# Side-chain swaps in a minibinder for ribosome-recycling factor

The starting design is a 65-residue, three-helix minibinder. Its target is ribosome-recycling factor from an unclassified Parcubacteria organism, possibly a single domain of it.

Target: MTGGPEISAAFAPVLMHLDTVLQGLRTGRANPGLVEHIEVESYGTKMRIKELATVTVPDARTIHIQPWDKGHVPIIAKTIESSPLGVMPAVAGTVIRLSLPPLTEERRRELTRLVRKHLEEARVAIRNIREKQLKELKSRKDAKELSEDALERERKKLQEDVDAAITAIDNRGKEKEKELLAF

Starting design: SRRITEEELEFLRETLSTIDDEREFRRVLGALVIILIFYMGVDGEDMLRVGDELIREFRRRMRRR

Structure prediction before any mutation:
């Protein structure tokens, strides 16, 4: 009965967390938030890029920064160049363009390894929940609150729910790894 | 968007730990930062703050050599 949805309520939070961790590939779009918070030192005062410029995203892999004062172009470009972002800004007049580089084969393999680490973390979480629920069932049986037949039915139901959750984890992993290799 | 996980941070440190040249370190870090933000959904502000700390750790490591 708890299998009416594919994933039982006990395991759903694990899959929701996994989905949160694995998201991003479908929305791997540049956005202004990447750069708007970067602080630029202008004449002894730190100001955020969003305070000095209009930040737009003309396409999925490009960020445009247009300072309202063209005098800020050099320091904004230099600040971005020195940041951990690792993108070389291209200046055209009063517009600073950031182009996101493509994913190399080596980096794709590294992300696949990271995805596998996340999948295993999720599987461990499912097994921990299973162990907790088995202990609860045994305790109820020992307290005479559950018959031996009811215990066996509940254990079988739990195993079915575990199997469905593991399958769901595996499917998410296959889809993410496929997406990463296609780049 | 979400915060970087401990697994992701450890992955970064392991990948970067073998690099002894600052230019190469920053090139690899930049590629991984972009990937984590745009392909794994890590919050950009959080990721860049972590990246700055990793650069500082690298510089401390090179001074000890």
């Amino acid at each position: 009965m708890t299998g009416g949805p594919e994933i039982s309520a006990a395991f759903a939070p694990v899959l929701m967390h996994l989905d949160t961790v694995l998201q991003g590939l479908r929305t791997g779009r540049a956005n202004p938030g990447l750069v708007e918070h970067i602080e630029v030192e202008s004449y002894g005062t730190k100001m955020r890029i969003k305070e000095l410029a209009t930040v737009t995203v003309p396409d999925a892999r490009t960020i445009h920064i247009q300072p309202w004062d063209k005098g800020h172009v050099p320091i904004i470009a230099k600040t971005i160049e020195s940041s951990p972002l690792g993108v070389m800004p291209a200046v055209a007049g009063t517009v600073i363009r950031l182009s996101l580089p493509p994913l190399t084969e080596e980096r794709r393999r590294e992300l696949t390894r990271l995805v596998r680490k996340h999948l295993e973390e999720a599987r461990v979480a499912i097994r921990n929940i299973r162990e907790k629920q088995l202990k609860e069932l045994k305790s109820r049986k020992d307290a005479k609150e559950l018959s031996e037949d009811a215990l066996e039915r509940e254990r079988k139901k739990l195993q079915e729910d575990v199997d469905a959750a593991i399958t769901a984890i595996d499917n998410r992993g296959k889809e993410k790894e496929k997406e990463l290799l296609a780049f | 968007s979400r915060r970087i996980t401990e697994e992701e941070l450890e992955f970064l440190r392991e990948t970067l730990s073998t690099i002894d040249d600052e230019r190469e370190f920053r090139r690899v870090l930049g590629a991984l930062v972009i990937i984590l933000i745009f392909y794994m959904g890590v919050d950009g502000e959080d990721m860049l703050r972590v990246g700055d700390e990793l650069i500082r750790e690298f510089r401390r490591r090179m001074r000890r050599r």

Helix 1 lies along the target helix bearing Leu114 and His118. Helix 2 reaches from target Arg107 and Leu111 to the loop around Gly28, while helix 3 covers target His37, Ile38 and Pro84. Every structure, gain, loss and tie described here is computed rather than measured.

## 1. p.Phe38Leu

Note: p.Phe38Leu is expected to strengthen the complex greatly. This helix 2 position still touches target Gly28, Arg29, Ala30 and Leu34, but gives up Leu100 and a backbone hydrogen bond to Gly28. Those losses do not explain the gain; perhaps a compact side chain fits the loop more comfortably. This mutant becomes the current lead.

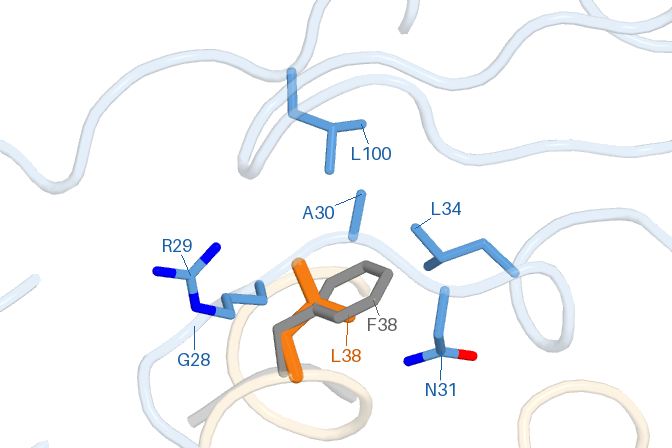
Binder p.Phe38Leu near target Gly28, Leu34 and Leu100, with the old side chain gray, the new one orange and target residues blue. In every panel, a dashed line is a polar contact in that particular model; some don't hold up in repeat predictions, and the text doesn't count them.

## 2. p.Leu36Ile + p.Leu38Tyr

Incorporating this pair is predicted to reduce affinity. Position 36 keeps target Leu114, while Tyr38 trades Gly28 for Leu25 and Leu100, and binder Ile34 loses target Pro101. Restoring a ring may crowd the loop, though either swap could be responsible. Neither is kept.

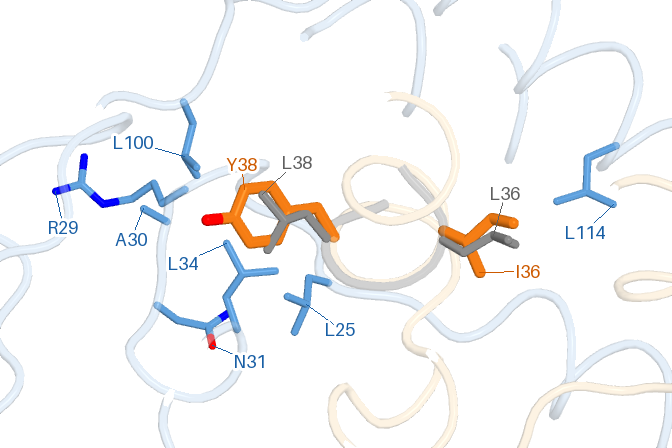
Binder p.Leu36Ile + p.Leu38Tyr with target Leu25, Leu34, Leu100 and Leu114.

## 3. p.Glu7Gln

Probably, p.Glu7Gln leaves the binder holding the target about as tightly, going by the prediction. In helix 1, the amide replaces a like-charge approach to target Glu121 with a hydrogen bond. That looks favorable, yet the current lead stands.

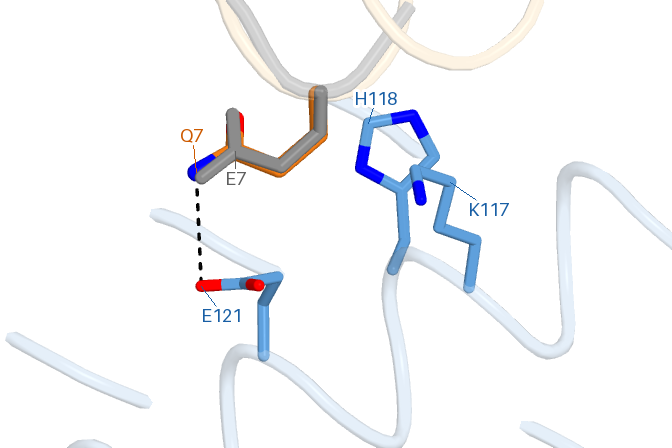
Binder p.Glu7Gln beside target Lys117, His118 and Glu121.

## 4. p.Phe11Gln

Note: p.Phe11Gln is expected to weaken the complex severely. The helix 1 ring rests against target Glu110, Arg113 and Leu114, whereas glutamine finds no stable partner. Binder Glu8 also loses Leu114, and a new salt bridge from binder Glu7 to target Lys117 cannot compensate. The ring likely anchors this helix, and it stays.

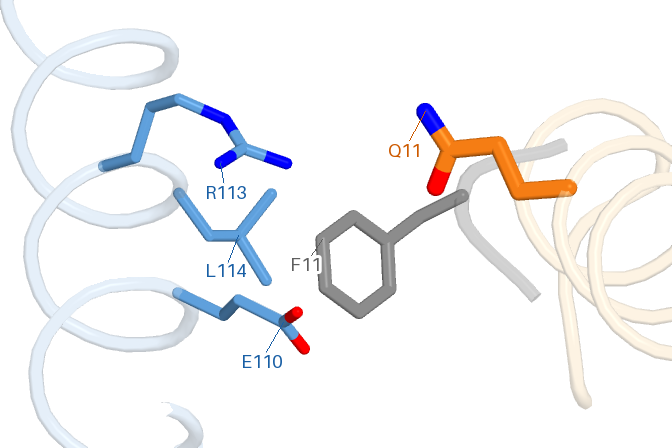
Binder p.Phe11Gln against target Glu110, Arg113 and Leu114.

## 5. p.Ile34Phe + p.Leu38Met

Incorporating these swaps is modelled to lower affinity. Binder Phe34 adds target Leu100 to its Pro101 contact. Met38 also reaches Leu100 and regains the Gly28 backbone bond, but leaves Ala30. Helix 1 meanwhile loses contacts with target Glu110 and Leu114, so the extra bulk may shift the binder. Both are dropped.

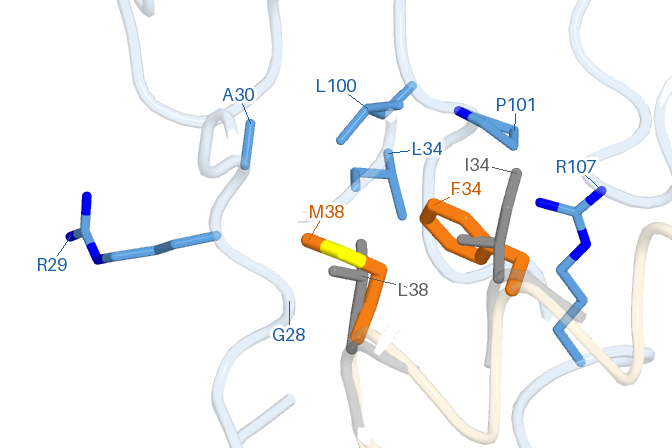
Binder p.Ile34Phe + p.Leu38Met near target Gly28, Leu100 and Pro101.

## 6. p.Gly44Pro + p.Leu48Phe

Probably, this pair leaves the binder gripping more tightly, as computed. In helix 3, Gly44 only grazes target Gly33, but proline nestles against Gly33, Leu34 and His37. Phe48 keeps target Ile38, Pro84 and Leu85 and adds His37 and Ser83. Fuller coverage of this largely nonpolar patch plausibly helps, although the credit cannot be divided. Both enter the current lead.

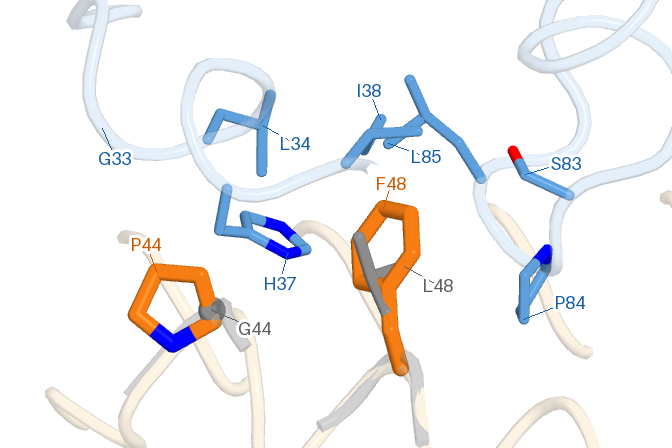
Binder p.Gly44Pro + p.Leu48Phe over target Gly33, His37, Ile38 and Pro84.

## 7. p.Glu8Lys + p.Tyr39Met

Note: this combination is expected to weaken the complex. Lys8 abandons the hydrogen bond to target His118 for one to the Val21 backbone. In helix 2, Met39 leaves target Leu103 and Leu111 for Glu179 and Leu180. Either rearrangement could be costly, and the current lead is unchanged.

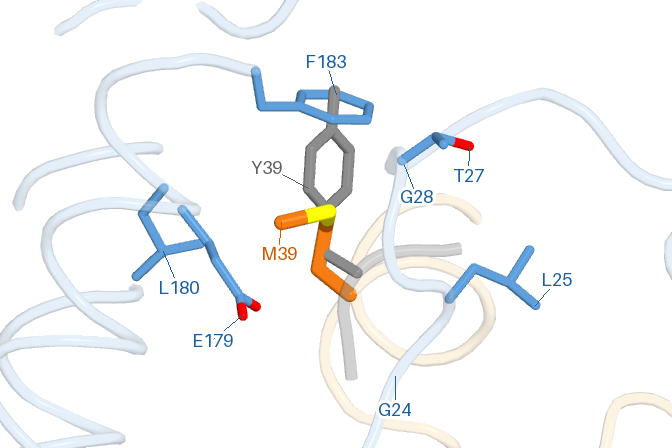
Binder p.Tyr39Met near target Gly28, Glu179, Leu180 and Phe183.

## 8. p.Glu8Gln + p.Tyr39Gln

Incorporating both glutamines is predicted to cut affinity sharply. Gln8 retains target Leu114 but loses His118. Gln39 gains a backbone bond to target Arg26 while losing Leu103, Phe183 and the bond to Lys176. An amide may suit these greasy neighbors poorly, but the loss at position 8 confounds that reading. Both are discarded.

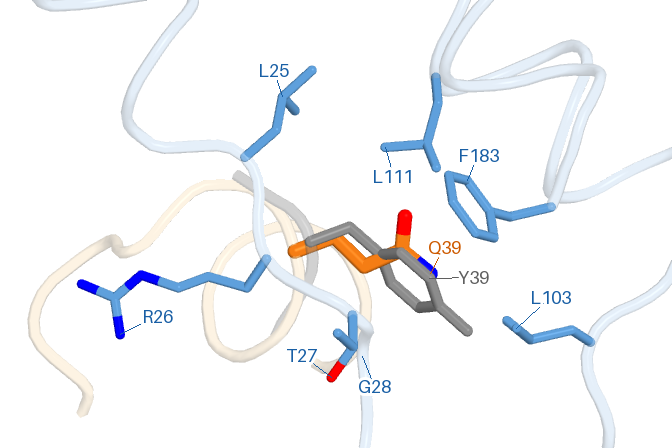
Binder p.Tyr39Gln among target Arg26, Leu103, Leu111 and Phe183.

## 9. p.Glu45Ser

Probably, p.Glu45Ser leaves modelled binding about as tight. Serine still meets target His37 from helix 3 but cannot form the salt bridge to target Arg48. That bridge seems dispensable, perhaps because water competes for the charges. The current lead keeps glutamate.

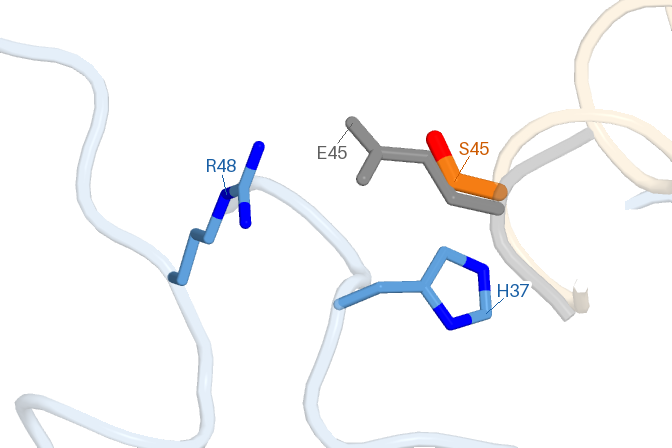
Binder p.Glu45Ser beside target His37 and Arg48.

## 10. p.Met40Leu

Note: p.Met40Leu is expected to leave the complex about as stable. At this helix 2 position, leucine retains target Leu111 and exchanges Leu22 and Val115 for Leu114. One hydrophobic arrangement apparently substitutes for another. Met40 stays.

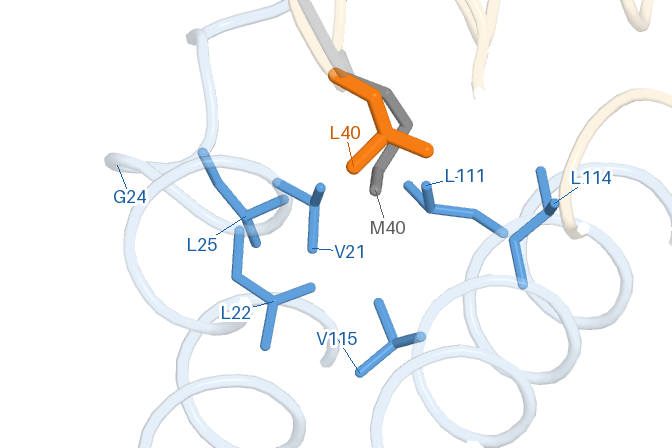
Binder p.Met40Leu among target Leu22, Leu111, Leu114 and Val115.

## 11. p.Tyr39Ala + p.Met40Phe

Incorporating this pair should, by prediction, hardly alter affinity. Ala39 loses target Gly28, Leu103 and Leu111, but keeps Phe183 and adds a backbone bond to Gly24. Phe40 trades target Leu111 for Leu114 and Lys176. Either the new ring compensates or Tyr39 matters less than its contacts suggest. Neither swap is adopted.

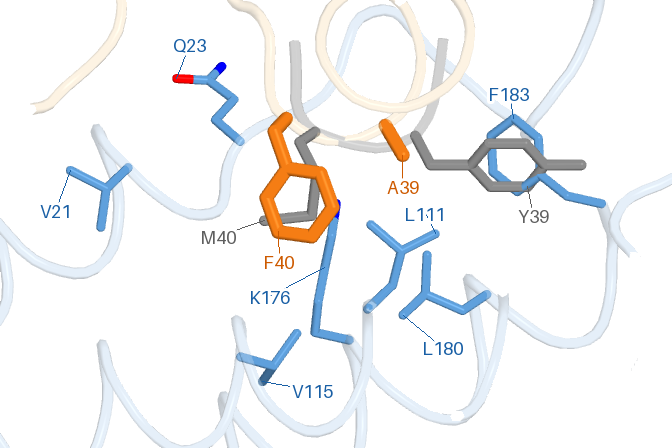
Binder p.Tyr39Ala + p.Met40Phe near target Leu111, Val115, Lys176 and Phe183.

## 12. p.Ala31Pro + p.Ile55Val

Probably, these swaps leave predicted binding much the same. Pro31 in helix 2 touches target Arg107 as alanine does. The shorter Val55 in helix 3 loses target Pro84, but binder Val33 picks it up, possibly offsetting the loss. The current lead remains.

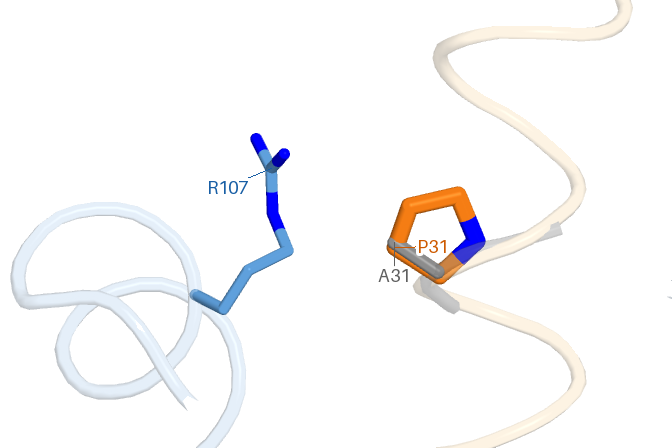
Binder p.Ala31Pro next to target Arg107.

## 13. p.Glu8Thr + p.Phe48Arg

Note: this pair is expected to weaken the complex greatly. Thr8 preserves the hydrogen bond to target His118 but loses Leu114. Binder Arg48 keeps target Ile38 and bonds to the Leu34 backbone, yet surrenders His37, Ser83, Pro84 and Leu85. Placing a charge on that patch is a likely cause, though not an isolated one. Neither is kept.

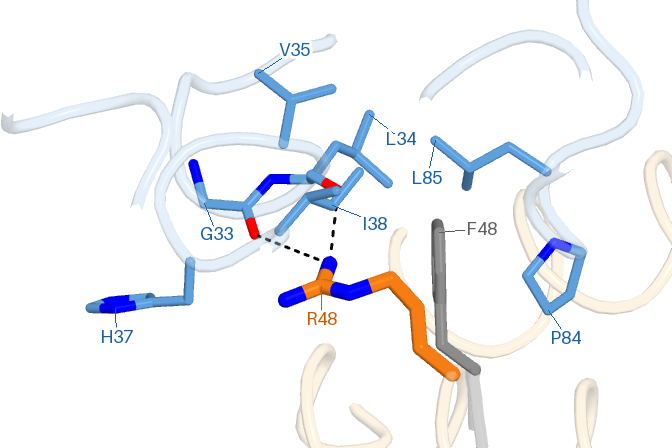
Binder p.Phe48Arg near target Leu34, Ile38, Pro84 and Leu85.

## 14. p.Ile37Ala

Incorporating p.Ile37Ala is computed to have little effect on affinity. Isoleucine leans on target Leu34 from helix 2, while alanine merely brushes it. That contact apparently contributes little. The current lead retains Ile37.

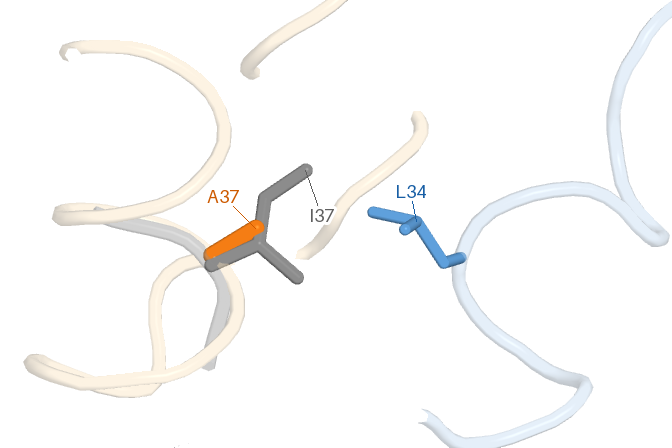
Binder p.Ile37Ala beside target Leu34.

## 15. p.Glu7Asp

Probably, p.Glu7Asp leaves the modelled grip about as tight. The shorter acid loses target Lys117 and remains close to the negative charge of Glu121. Reach seems unimportant here, and the swap is not adopted.

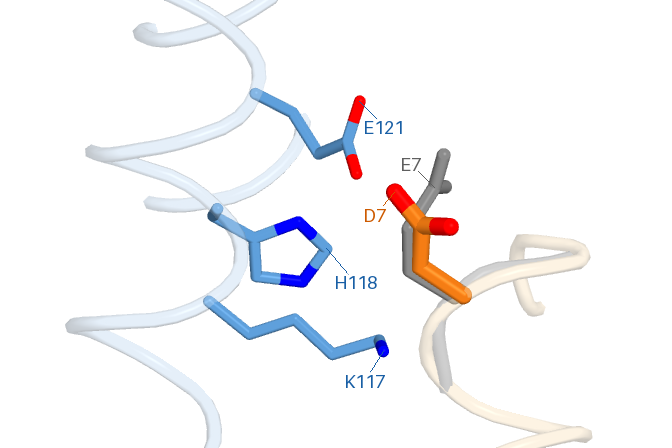
Binder p.Glu7Asp near target Lys117 and Glu121.

## 16. p.Glu7Asn

Note: p.Glu7Asn is expected to leave the complex essentially unchanged. Asparagine touches target Lys117 and hydrogen-bonds to Glu121. As with glutamine, removing the like charge brings no clear benefit, suggesting that the repulsion is mild. Glu7 stays.

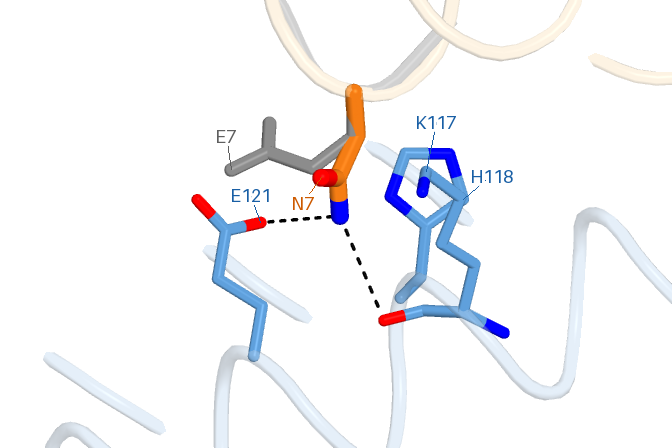
Binder p.Glu7Asn near target Lys117 and Glu121.

## 17. p.Pro44Ser + p.Glu45Gln

Incorporating this pair is predicted to leave affinity about level. Ser44 keeps target Leu34, loses His37 and hydrogen-bonds to the Gly33 backbone. Gln45 keeps target His37 without the Arg48 salt bridge. Proline thus appears replaceable, but the current lead holds.

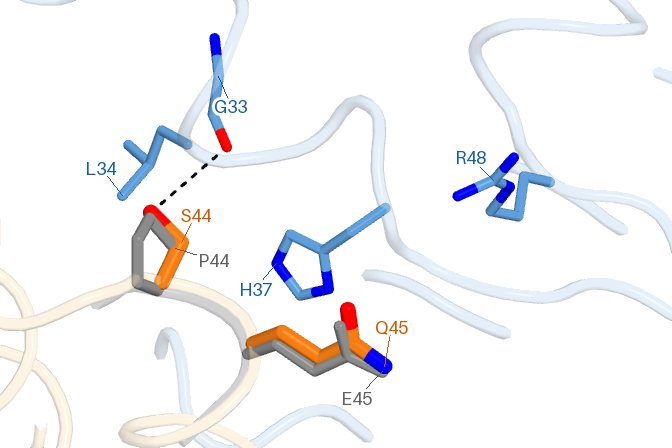
Binder p.Pro44Ser + p.Glu45Gln with target Gly33, Leu34, His37 and Arg48.

## 18. p.Ile34Met + p.Phe48Asp

Probably, this pair leaves the binder holding less tightly in the model. Binder Met34 exchanges target Pro101 for Leu34 and Leu100. Asp48 hydrogen-bonds to target His37 but loses Ile38, Ser83, Pro84 and Leu85. Uncovering that patch may again be the cost, although position 34 could contribute. Both are dropped.

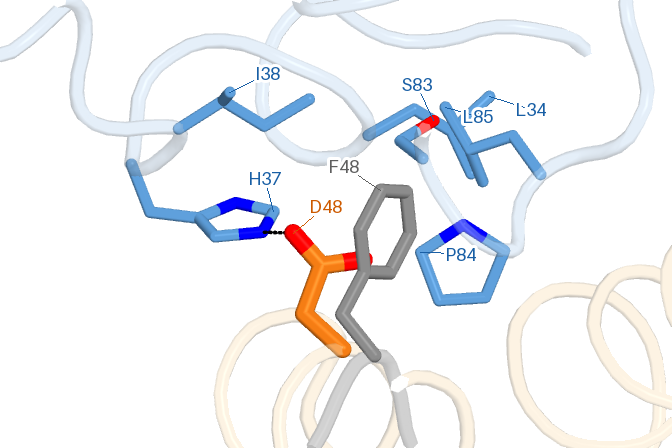
Binder p.Phe48Asp near target His37, Ile38, Pro84 and Leu85.

## The final design

The best design is mutant 6, carrying p.Phe38Leu + p.Gly44Pro + p.Leu48Phe. It is predicted to bind far better than the start, with a confidently modelled interface.

Final design: SRRITEEELEFLRETLSTIDDEREFRRVLGALVIILILYMGVDPEDMFRVGDELIREFRRRMRRR

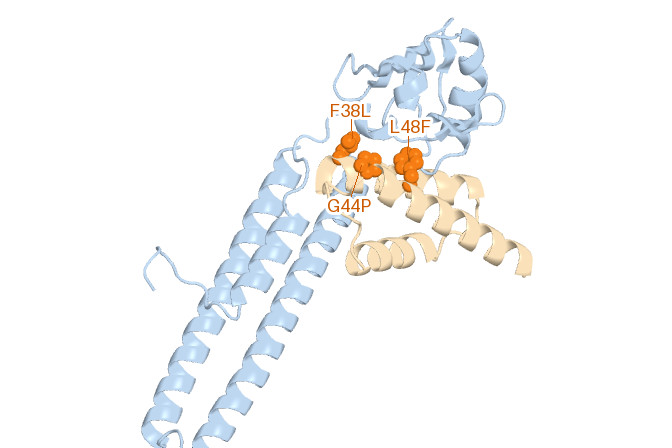
The final complex, target pale blue and binder pale orange, with side chains that differ from the start as orange spheres.

## What this target wants

The predictions favor nonpolar contact from all three helices. The clearest preferences are for binder Phe11 against target Glu110, Arg113 and Leu114, and for leucine rather than phenylalanine at binder position 38, beside the Gly28 loop. Paired swaps also support binder Phe48 over target Ile38, Pro84 and Leu85, with proline or serine at position 44.

Binder position 40 accepts methionine or leucine, and positions 7, 37 and 45 tolerate the swaps tried. Fixing the like charge at position 7 earns nothing evident.

The predictions argue against glutamine at binder position 11 and, less firmly, against charges at 48 or tyrosine or methionine at 38. Binder Glu8 and Ile34 are safest left alone, since every mutant altering either fares worse, though always alongside another swap. Tyr39 deserves similar caution, its only tolerated replacement being alanine paired with Phe40.